The target is an acyl-CoA thioester hydrolase from Kurthia: MLPAYIEDVQTWLADFYYFEDIKVRFCETDLFGHMNNTVPFIYFEQVRTAYMENSGLMAQELEPGVFGVPVMANLHCDYVQQAYYNDVLKVGVKIARIGRSSIDMHYVALKGQEIIFTGTSTVVQMNKNTGKSIAFNNEQLESLTGTVK

The starting design is a 92-residue minibinder: GEAARLERYFNWASDDAEALLKKKRENGGEVTEEDQEDLEQAIHLQAFLIKKLSKLDQAAYNRSVEKLAALEEKYGEAAEIFARRWEEVLNQ

Folding the sequences together gives this model.
Amino acid sequence: MLPAYIEDVQTWLADFYYFEDIKVRFCETDLFGHMNNTVPFIYFEQVRTAYMENSGLMAQELEPGVFGVPVMANLHCDYVQQAYYNDVLKVGVKIARIGRSSIDMHYVALKGQEIIFTGTSTVVQMNKNTGKSIAFNNEQLESLTGTVK
Amino acid sequence: GEAARLERYFNWASDDAEALLKKKRENGGEVTEEDQEDLEQAIHLQAFLIKKLSKLDQAAYNRSVEKLAALEEKYGEAAEIFARRWEEVLNQ
């Protein structure tokens, strides 16, 4: 059963172009050898952070006196199959939507051709001092729409 | 590839703008300040992406321009906003 954010799995998967290979560690499994249900969020953070660093969307001064910070508004995981110690997962991240001050990101973890889990997150650019959202400027839009280096 | 991805962003921005324009029309020409800012930025993103697509993929550019033209024909405010944002995009 596919989550609502995946209308067609083949089209949705074809959009992913940034992946990292992550080997499931022993400390990430439970007594039954299954990956703990919190572990996918750690993998999402790893690939999201690398993606954002390569895309120039880290905390930064946008204009004199205006400092933008990325804030997670939500993070979600759908568990499809079990993962086990020593599995090597290809964990991908993509921008699914660009809003005024936010991006929606989608995630997938693959073992071979099989989907193991998927996820979503929303990242909002916030003014560090006021707590209000800040629209992406043109330099940021260039980074968001560019390819990962 | 890159052009297909950028065209998808354009299509979502276009859909966002249309939803806000429809909401505004249904509310007698009024929306919140936040909704108006979202509308302005959605069309700004469209302008930004049309410029990028013009350098990357003529077919994707043409489809995006056609979609924008249809939006502008349906909602005159879209044309007004696009004209302003296009000037901003070109002056970079």

The site on the target joins a strand, Ile95 to Ile98, with a helix bearing Asn138, Leu141, Glu142 and Thr145. Ile98 and Leu141 offer a hydrophobic patch, with Asp15, Tyr17, Arg97 and Arg100 around it. The binder meets this surface with its first two helices.

All structures are computed, and each binding verdict is a prediction from a modelled interface, not a measurement. Every variant carries binder mutations made on the best design so far, called the reference.

Swapping in Arg8→His + Thr32→Ser is predicted to give a stronger binder, and both mutations are kept. On the first helix, Arg8's salt bridge to target Asp15 becomes a hydrogen bond from histidine, while loop position 32 makes no lasting contact in either form. Position 8 is the likelier contributor, but the two are not tested separately.

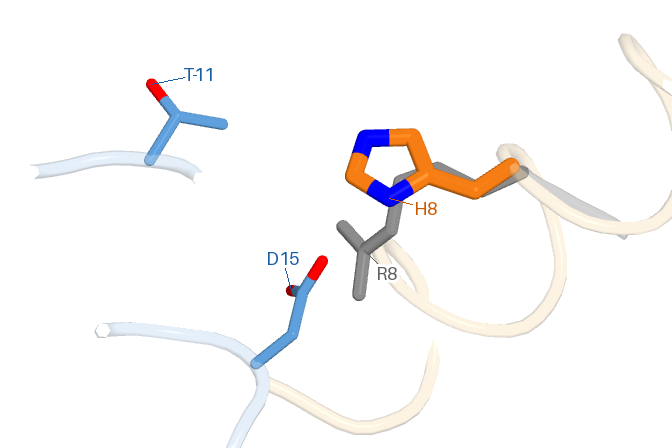
Arg8→His beside target Thr11 and Asp15, with the old side chain gray, the new one orange and target residues blue. These views use one predicted model apiece and draw its polar contacts as dashes; the description keeps to bonds found in a majority of the models.

For the Arg5→Thr + Leu45→Gly variant, predicted binding is far weaker than that of the reference, which stands. Arg5, on the first helix, lies against target Tyr17 and hydrogen-bonds to Gly146 and Thr147; Leu45, on the second, covers target Ile98 and Leu141. The variant cannot be placed reliably on the target. Threonine lacks arginine's reach, and glycine removes a hydrophobic side chain and tends to loosen helices, so either could be responsible.

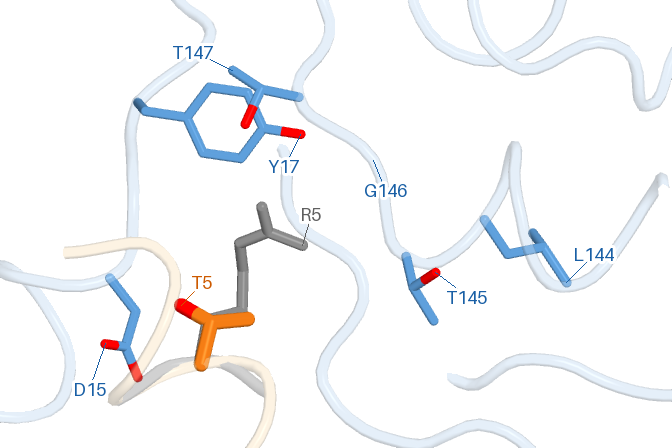
Arg5→Thr overlaid on the reference pose, near target Tyr17, Gly146 and Thr147.

With the reference as the baseline, Gln41→Phe raises predicted affinity and is carried forward. On the second helix, the glutamine rests against target Arg100 and hydrogen-bonds to the backbone of Phe136. The ring gives up that bond but contacts target Ile98, Gly99, Arg100 and Leu141, and binder Glu37 gains a salt bridge to Arg100. Fuller burial of the hydrophobic patch probably outweighs the lost bond.

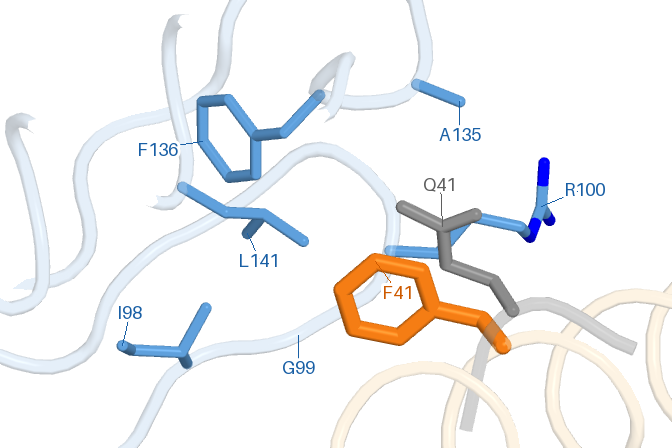
Gln41→Phe among target Ile98, Gly99, Arg100, Phe136 and Leu141.

With Glu30→Lys + Ala60→Ser, binding is expected to stay level, so the reference is unchanged. Position 30 is in a loop and position 60 on the third helix, and neither engages the target before or after.

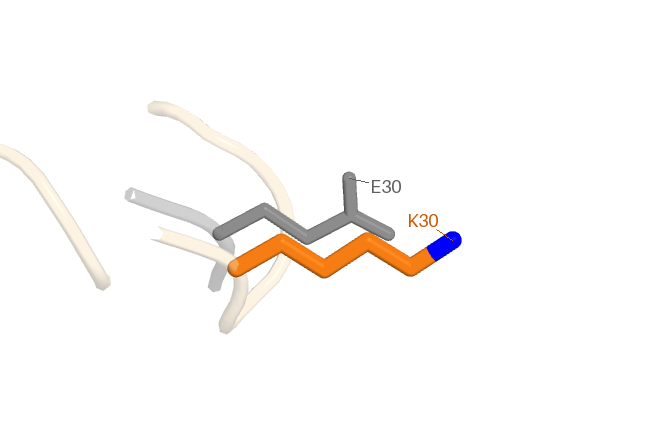
Glu30→Lys, with no target residue near enough to draw.

Given Phe48→Gln, the binder is predicted to bind worse, and the mutation is dropped. Phe48, on the second helix, lies across target Leu141, Glu142 and Thr145, whereas glutamine only grazes Asn138 and Leu141. Binder Leu45 also loses touch with target Leu141. Binder Leu49 and Lys52 gain contacts with target Thr145, but these apparently cannot make up for the missing nonpolar cover.

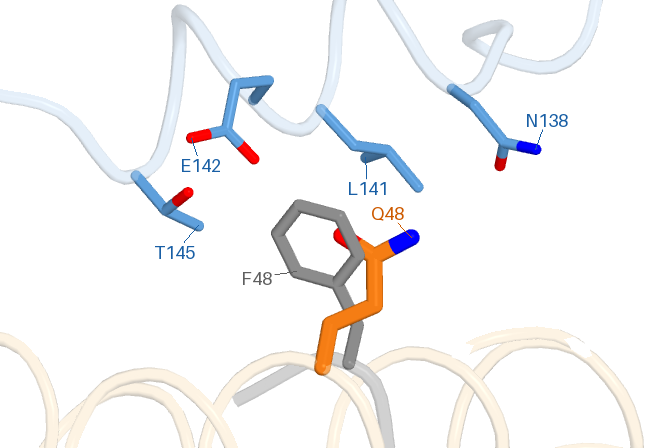
Phe48→Gln facing target Asn138, Leu141, Glu142 and Thr145.

Introducing Tyr9→His + Glu37→Ser + Phe48→Pro leaves a far weaker predicted binder, which is set aside. On the first helix, His9 still meets the target strand but lacks tyrosine's hydrogen bond to the Ile95 backbone and its contact with Thr145. Ser37 loses the salt bridge to target Arg100. Pro48 scarcely reaches the target and may distort its own helix. Binder His8, His44 and Leu45 lose contacts too, and the damage cannot be assigned to one mutation.

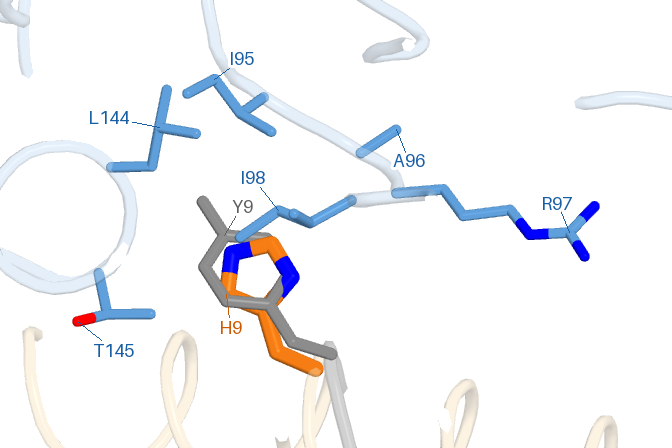
Tyr9→His beside target Ile95, Ala96, Ile98 and Thr145.

The Phe41→Leu + Leu45→Tyr + Phe48→Asn variant has much weaker modelled binding than the reference and is not kept. All three original side chains touch target Leu141, and Phe41 and Leu45 also share Ile98. No dependable bound arrangement emerges for the variant. Shrinking one side chain, enlarging another and making the third polar plausibly spoils their joint fit.

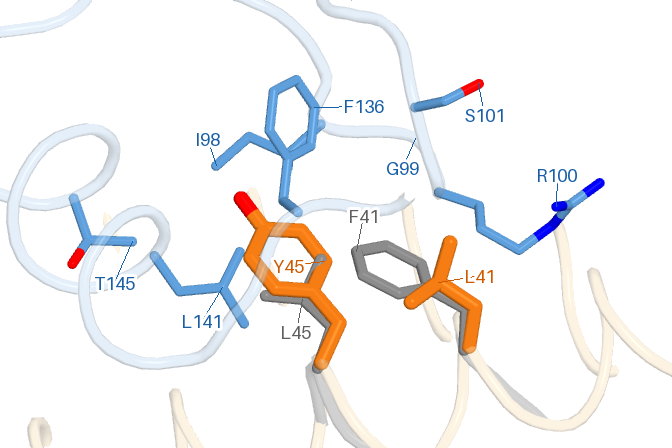
Phe41→Leu + Leu45→Tyr overlaid on the reference pose, near target Ile98, Arg100 and Leu141.

Compared with the reference, Phe48→Leu keeps predicted affinity at baseline, so Phe48 stays. Leucine holds on to target Leu141 but not Glu142 or Thr145. The binder's Leu45, Leu49 and Lys52 change contacts just as they do with glutamine at 48, so those shifts alone do not explain glutamine's cost. The comparison suggests that position 48 needs nonpolar contact with target Leu141 more than it needs a ring.

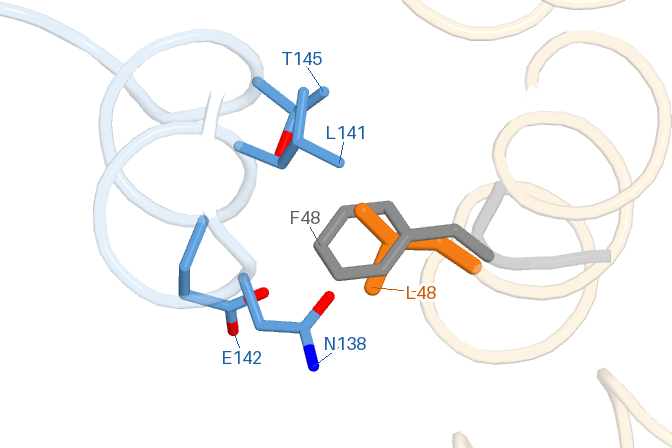
Phe48→Leu facing target Asn138, Leu141, Glu142 and Thr145.

Once Gly1→Ser + Ala60→Ser is applied, binding is expected to match the reference, and neither mutation is adopted. The binder's N-terminus and this third-helix position have no persistent target contact, with or without serine.

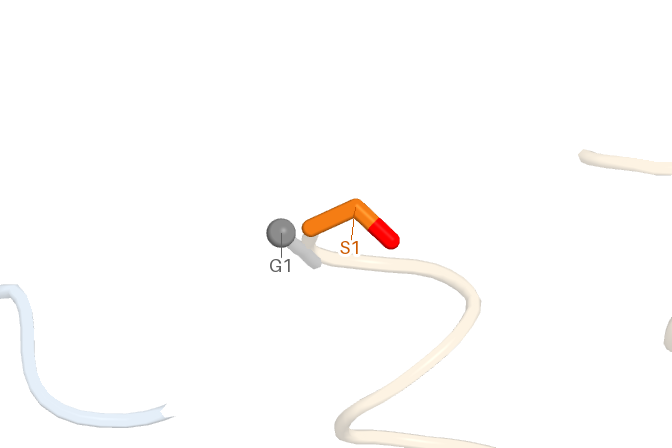
Gly1→Ser, with no target residue within drawing range.

If the binder receives Arg5→Ser + Asp38→Trp, it is predicted to bind worse, and the reference holds. Serine loses Arg5's contacts with target Tyr17 and Thr147 and only brushes Asp15. On the second helix, tryptophan trades Asp38's salt bridge to target Arg100 for glancing contact with Arg97 and Arg100. Binder Phe41 also comes away from target Ile98. Any of these losses could contribute.

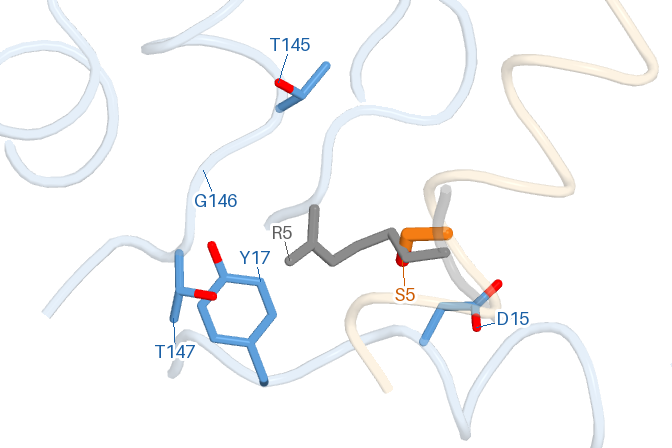
Arg5→Ser near target Asp15, Tyr17 and Thr147.

Swapping in Ile50→Leu leaves an equally good predicted binder, and Ile50 remains. Although it lies on the second helix, this position does not engage the target with either side chain.

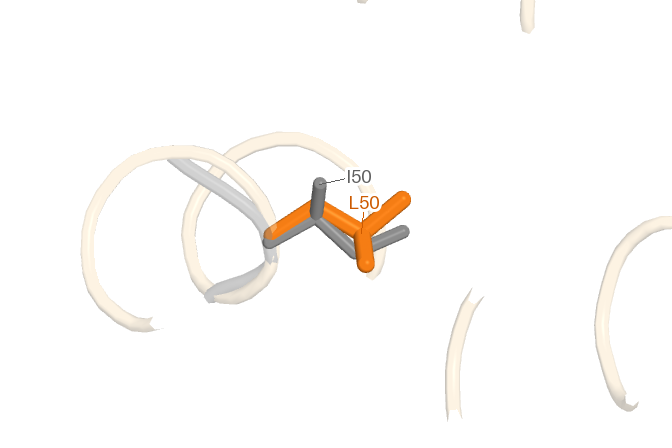
Ile50→Leu, with no target residue close enough to appear.

For Arg5→Lys + Leu6→Phe, computed binding is far weaker than that of the reference, and the pair is discarded. Lysine hydrogen-bonds to the backbone of target Thr145 instead of reaching Tyr17 and Thr147, while position 6 touches Thr145 either way. Arginine's flat guanidinium group may matter beyond its charge, or phenylalanine may be too bulky here. The contacts do not fully explain so large a drop.

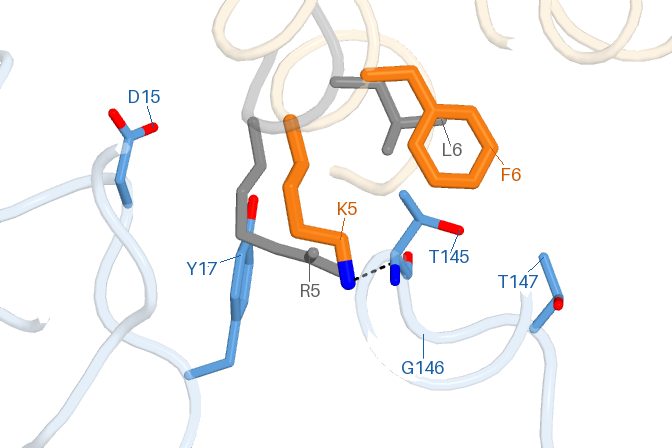
Arg5→Lys + Leu6→Phe near target Tyr17, Thr145 and Thr147.

Against the reference, Glu37→Lys + Asp38→Glu holds modelled affinity about level and is not retained. Both positions still touch target Arg100 but lose their salt bridges to it, and Lys37 brings a like charge close. Binder Glu34 forms a new salt bridge to that arginine, which may compensate.

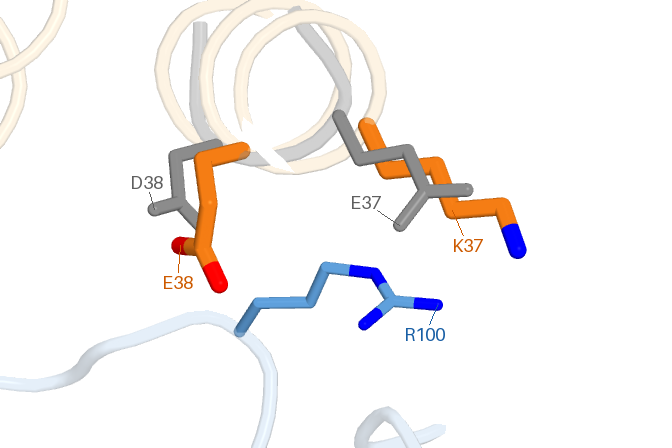
Glu37→Lys + Asp38→Glu beside target Arg100.

With Trp12→Asn + Glu30→Lys + Gln92→Thr, binding is expected to increase, and this variant becomes the reference. On the first helix, Asn12 preserves tryptophan's contact with target Arg97 and adds a hydrogen bond to the Ala96 backbone. Lys30 has no steady partner on the target, the terminal Thr92 eases away from target Asn138, and binder His8 loses its bond to target Asp15. An amide suits exposed strand backbone, making Asn12 a plausible source of the gain, though no variant isolates it.

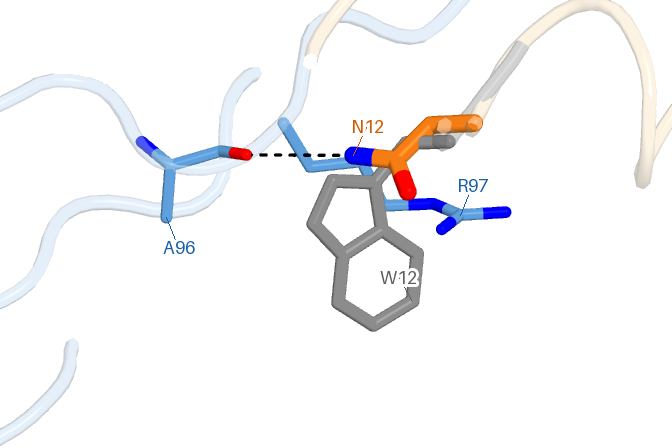
Trp12→Asn beside target Ala96 and Arg97.

Given Asp16→Gln + Glu37→Asp, the binder is expected to bind no differently, so the reference stays. Gln16, on the first helix, gives up a salt bridge to target Arg97, and the shorter Asp37 touches target Arg100 without pairing with its charge. These bridges may contribute little, as is common where water competes for charged groups.

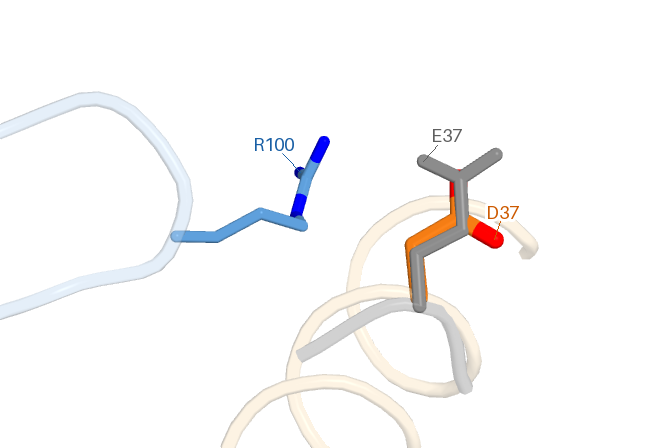
Glu37→Asp beside target Arg100.

Substituting Glu37→Arg is predicted to leave binding about as good, and Glu37 is retained. Arginine still lies against target Arg100, with like charges replacing the salt bridge, while binder Thr92 gains contact with target Asn138. Charge at position 37 again appears to matter little.

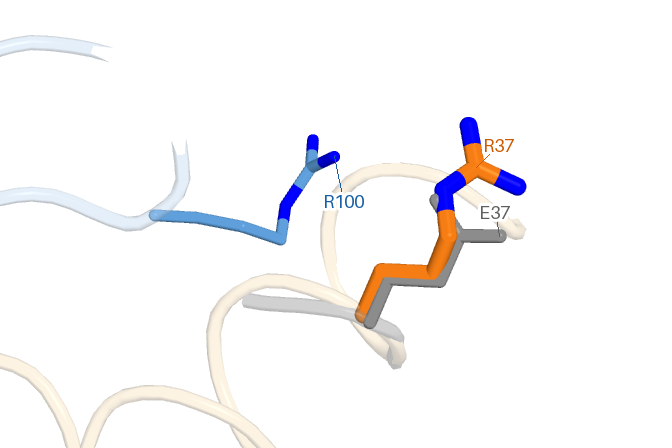
Glu37→Arg beside target Arg100.

The Glu2→Ser variant has predicted binding on par with the reference and is not taken up. Glu2, at the start of the first helix, only skims target Thr145 and Thr147, so little seems lost when serine makes no stable contact.

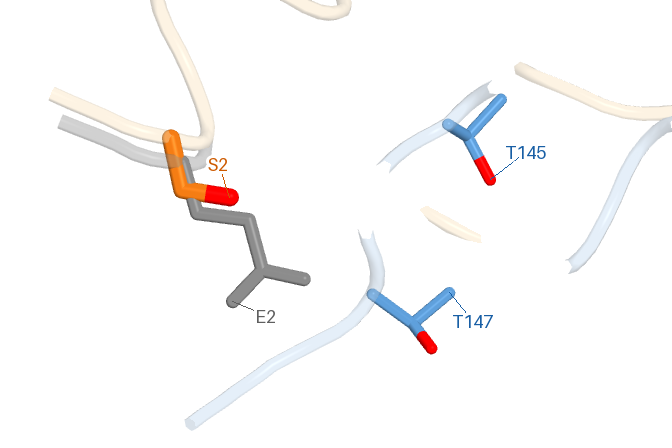
Glu2→Ser near target Thr145 and Thr147.

The best design carries Arg8→His + Trp12→Asn + Glu30→Lys + Thr32→Ser + Gln41→Phe + Gln92→Thr. Its interface is modelled with confidence, and its predicted binding is far better than the starting design's.

Its sequence is: GEAARLEHYFNNASDDAEALLKKKRENGGKVSEEDQEDLEFAIHLQAFLIKKLSKLDQAAYNRSVEKLAALEEKYGEAAEIFARRWEEVLNT

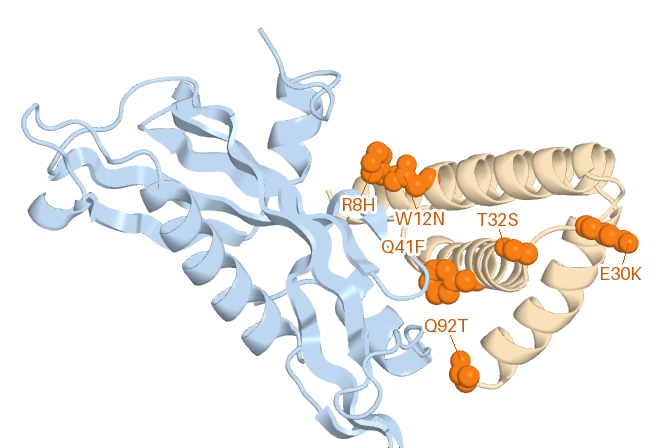
The final complex, with the target pale blue, the binder pale orange and side chains that differ from the start as orange spheres.

The predictions favor hydrophobic cover over target Ile98 and Leu141, supplied by binder positions 41, 45 and 48. Phenylalanine at 41 is the one gain traced to a single mutation, and position 48 accepts phenylalanine or leucine. They also favor side chains that hydrogen-bond to the target strand's backbone, Tyr9 to Ile95 and Asn12 to Ala96, along with Arg5 against target Tyr17 and Leu6 against Thr145. Support for those four binder residues and for Leu45 comes only from combined mutations. Binder His44 and Lys52 add polar contacts to target Asn138 and Glu142 but are never varied.

The salt bridges to target Arg97 and Arg100 look negotiable, especially at binder position 37. The predictions argue against a polar residue at 48 and, less specifically, against combinations that replace Arg5, put glycine or proline in the second helix's binding face, or add bulky rings at positions 6, 38 or 45.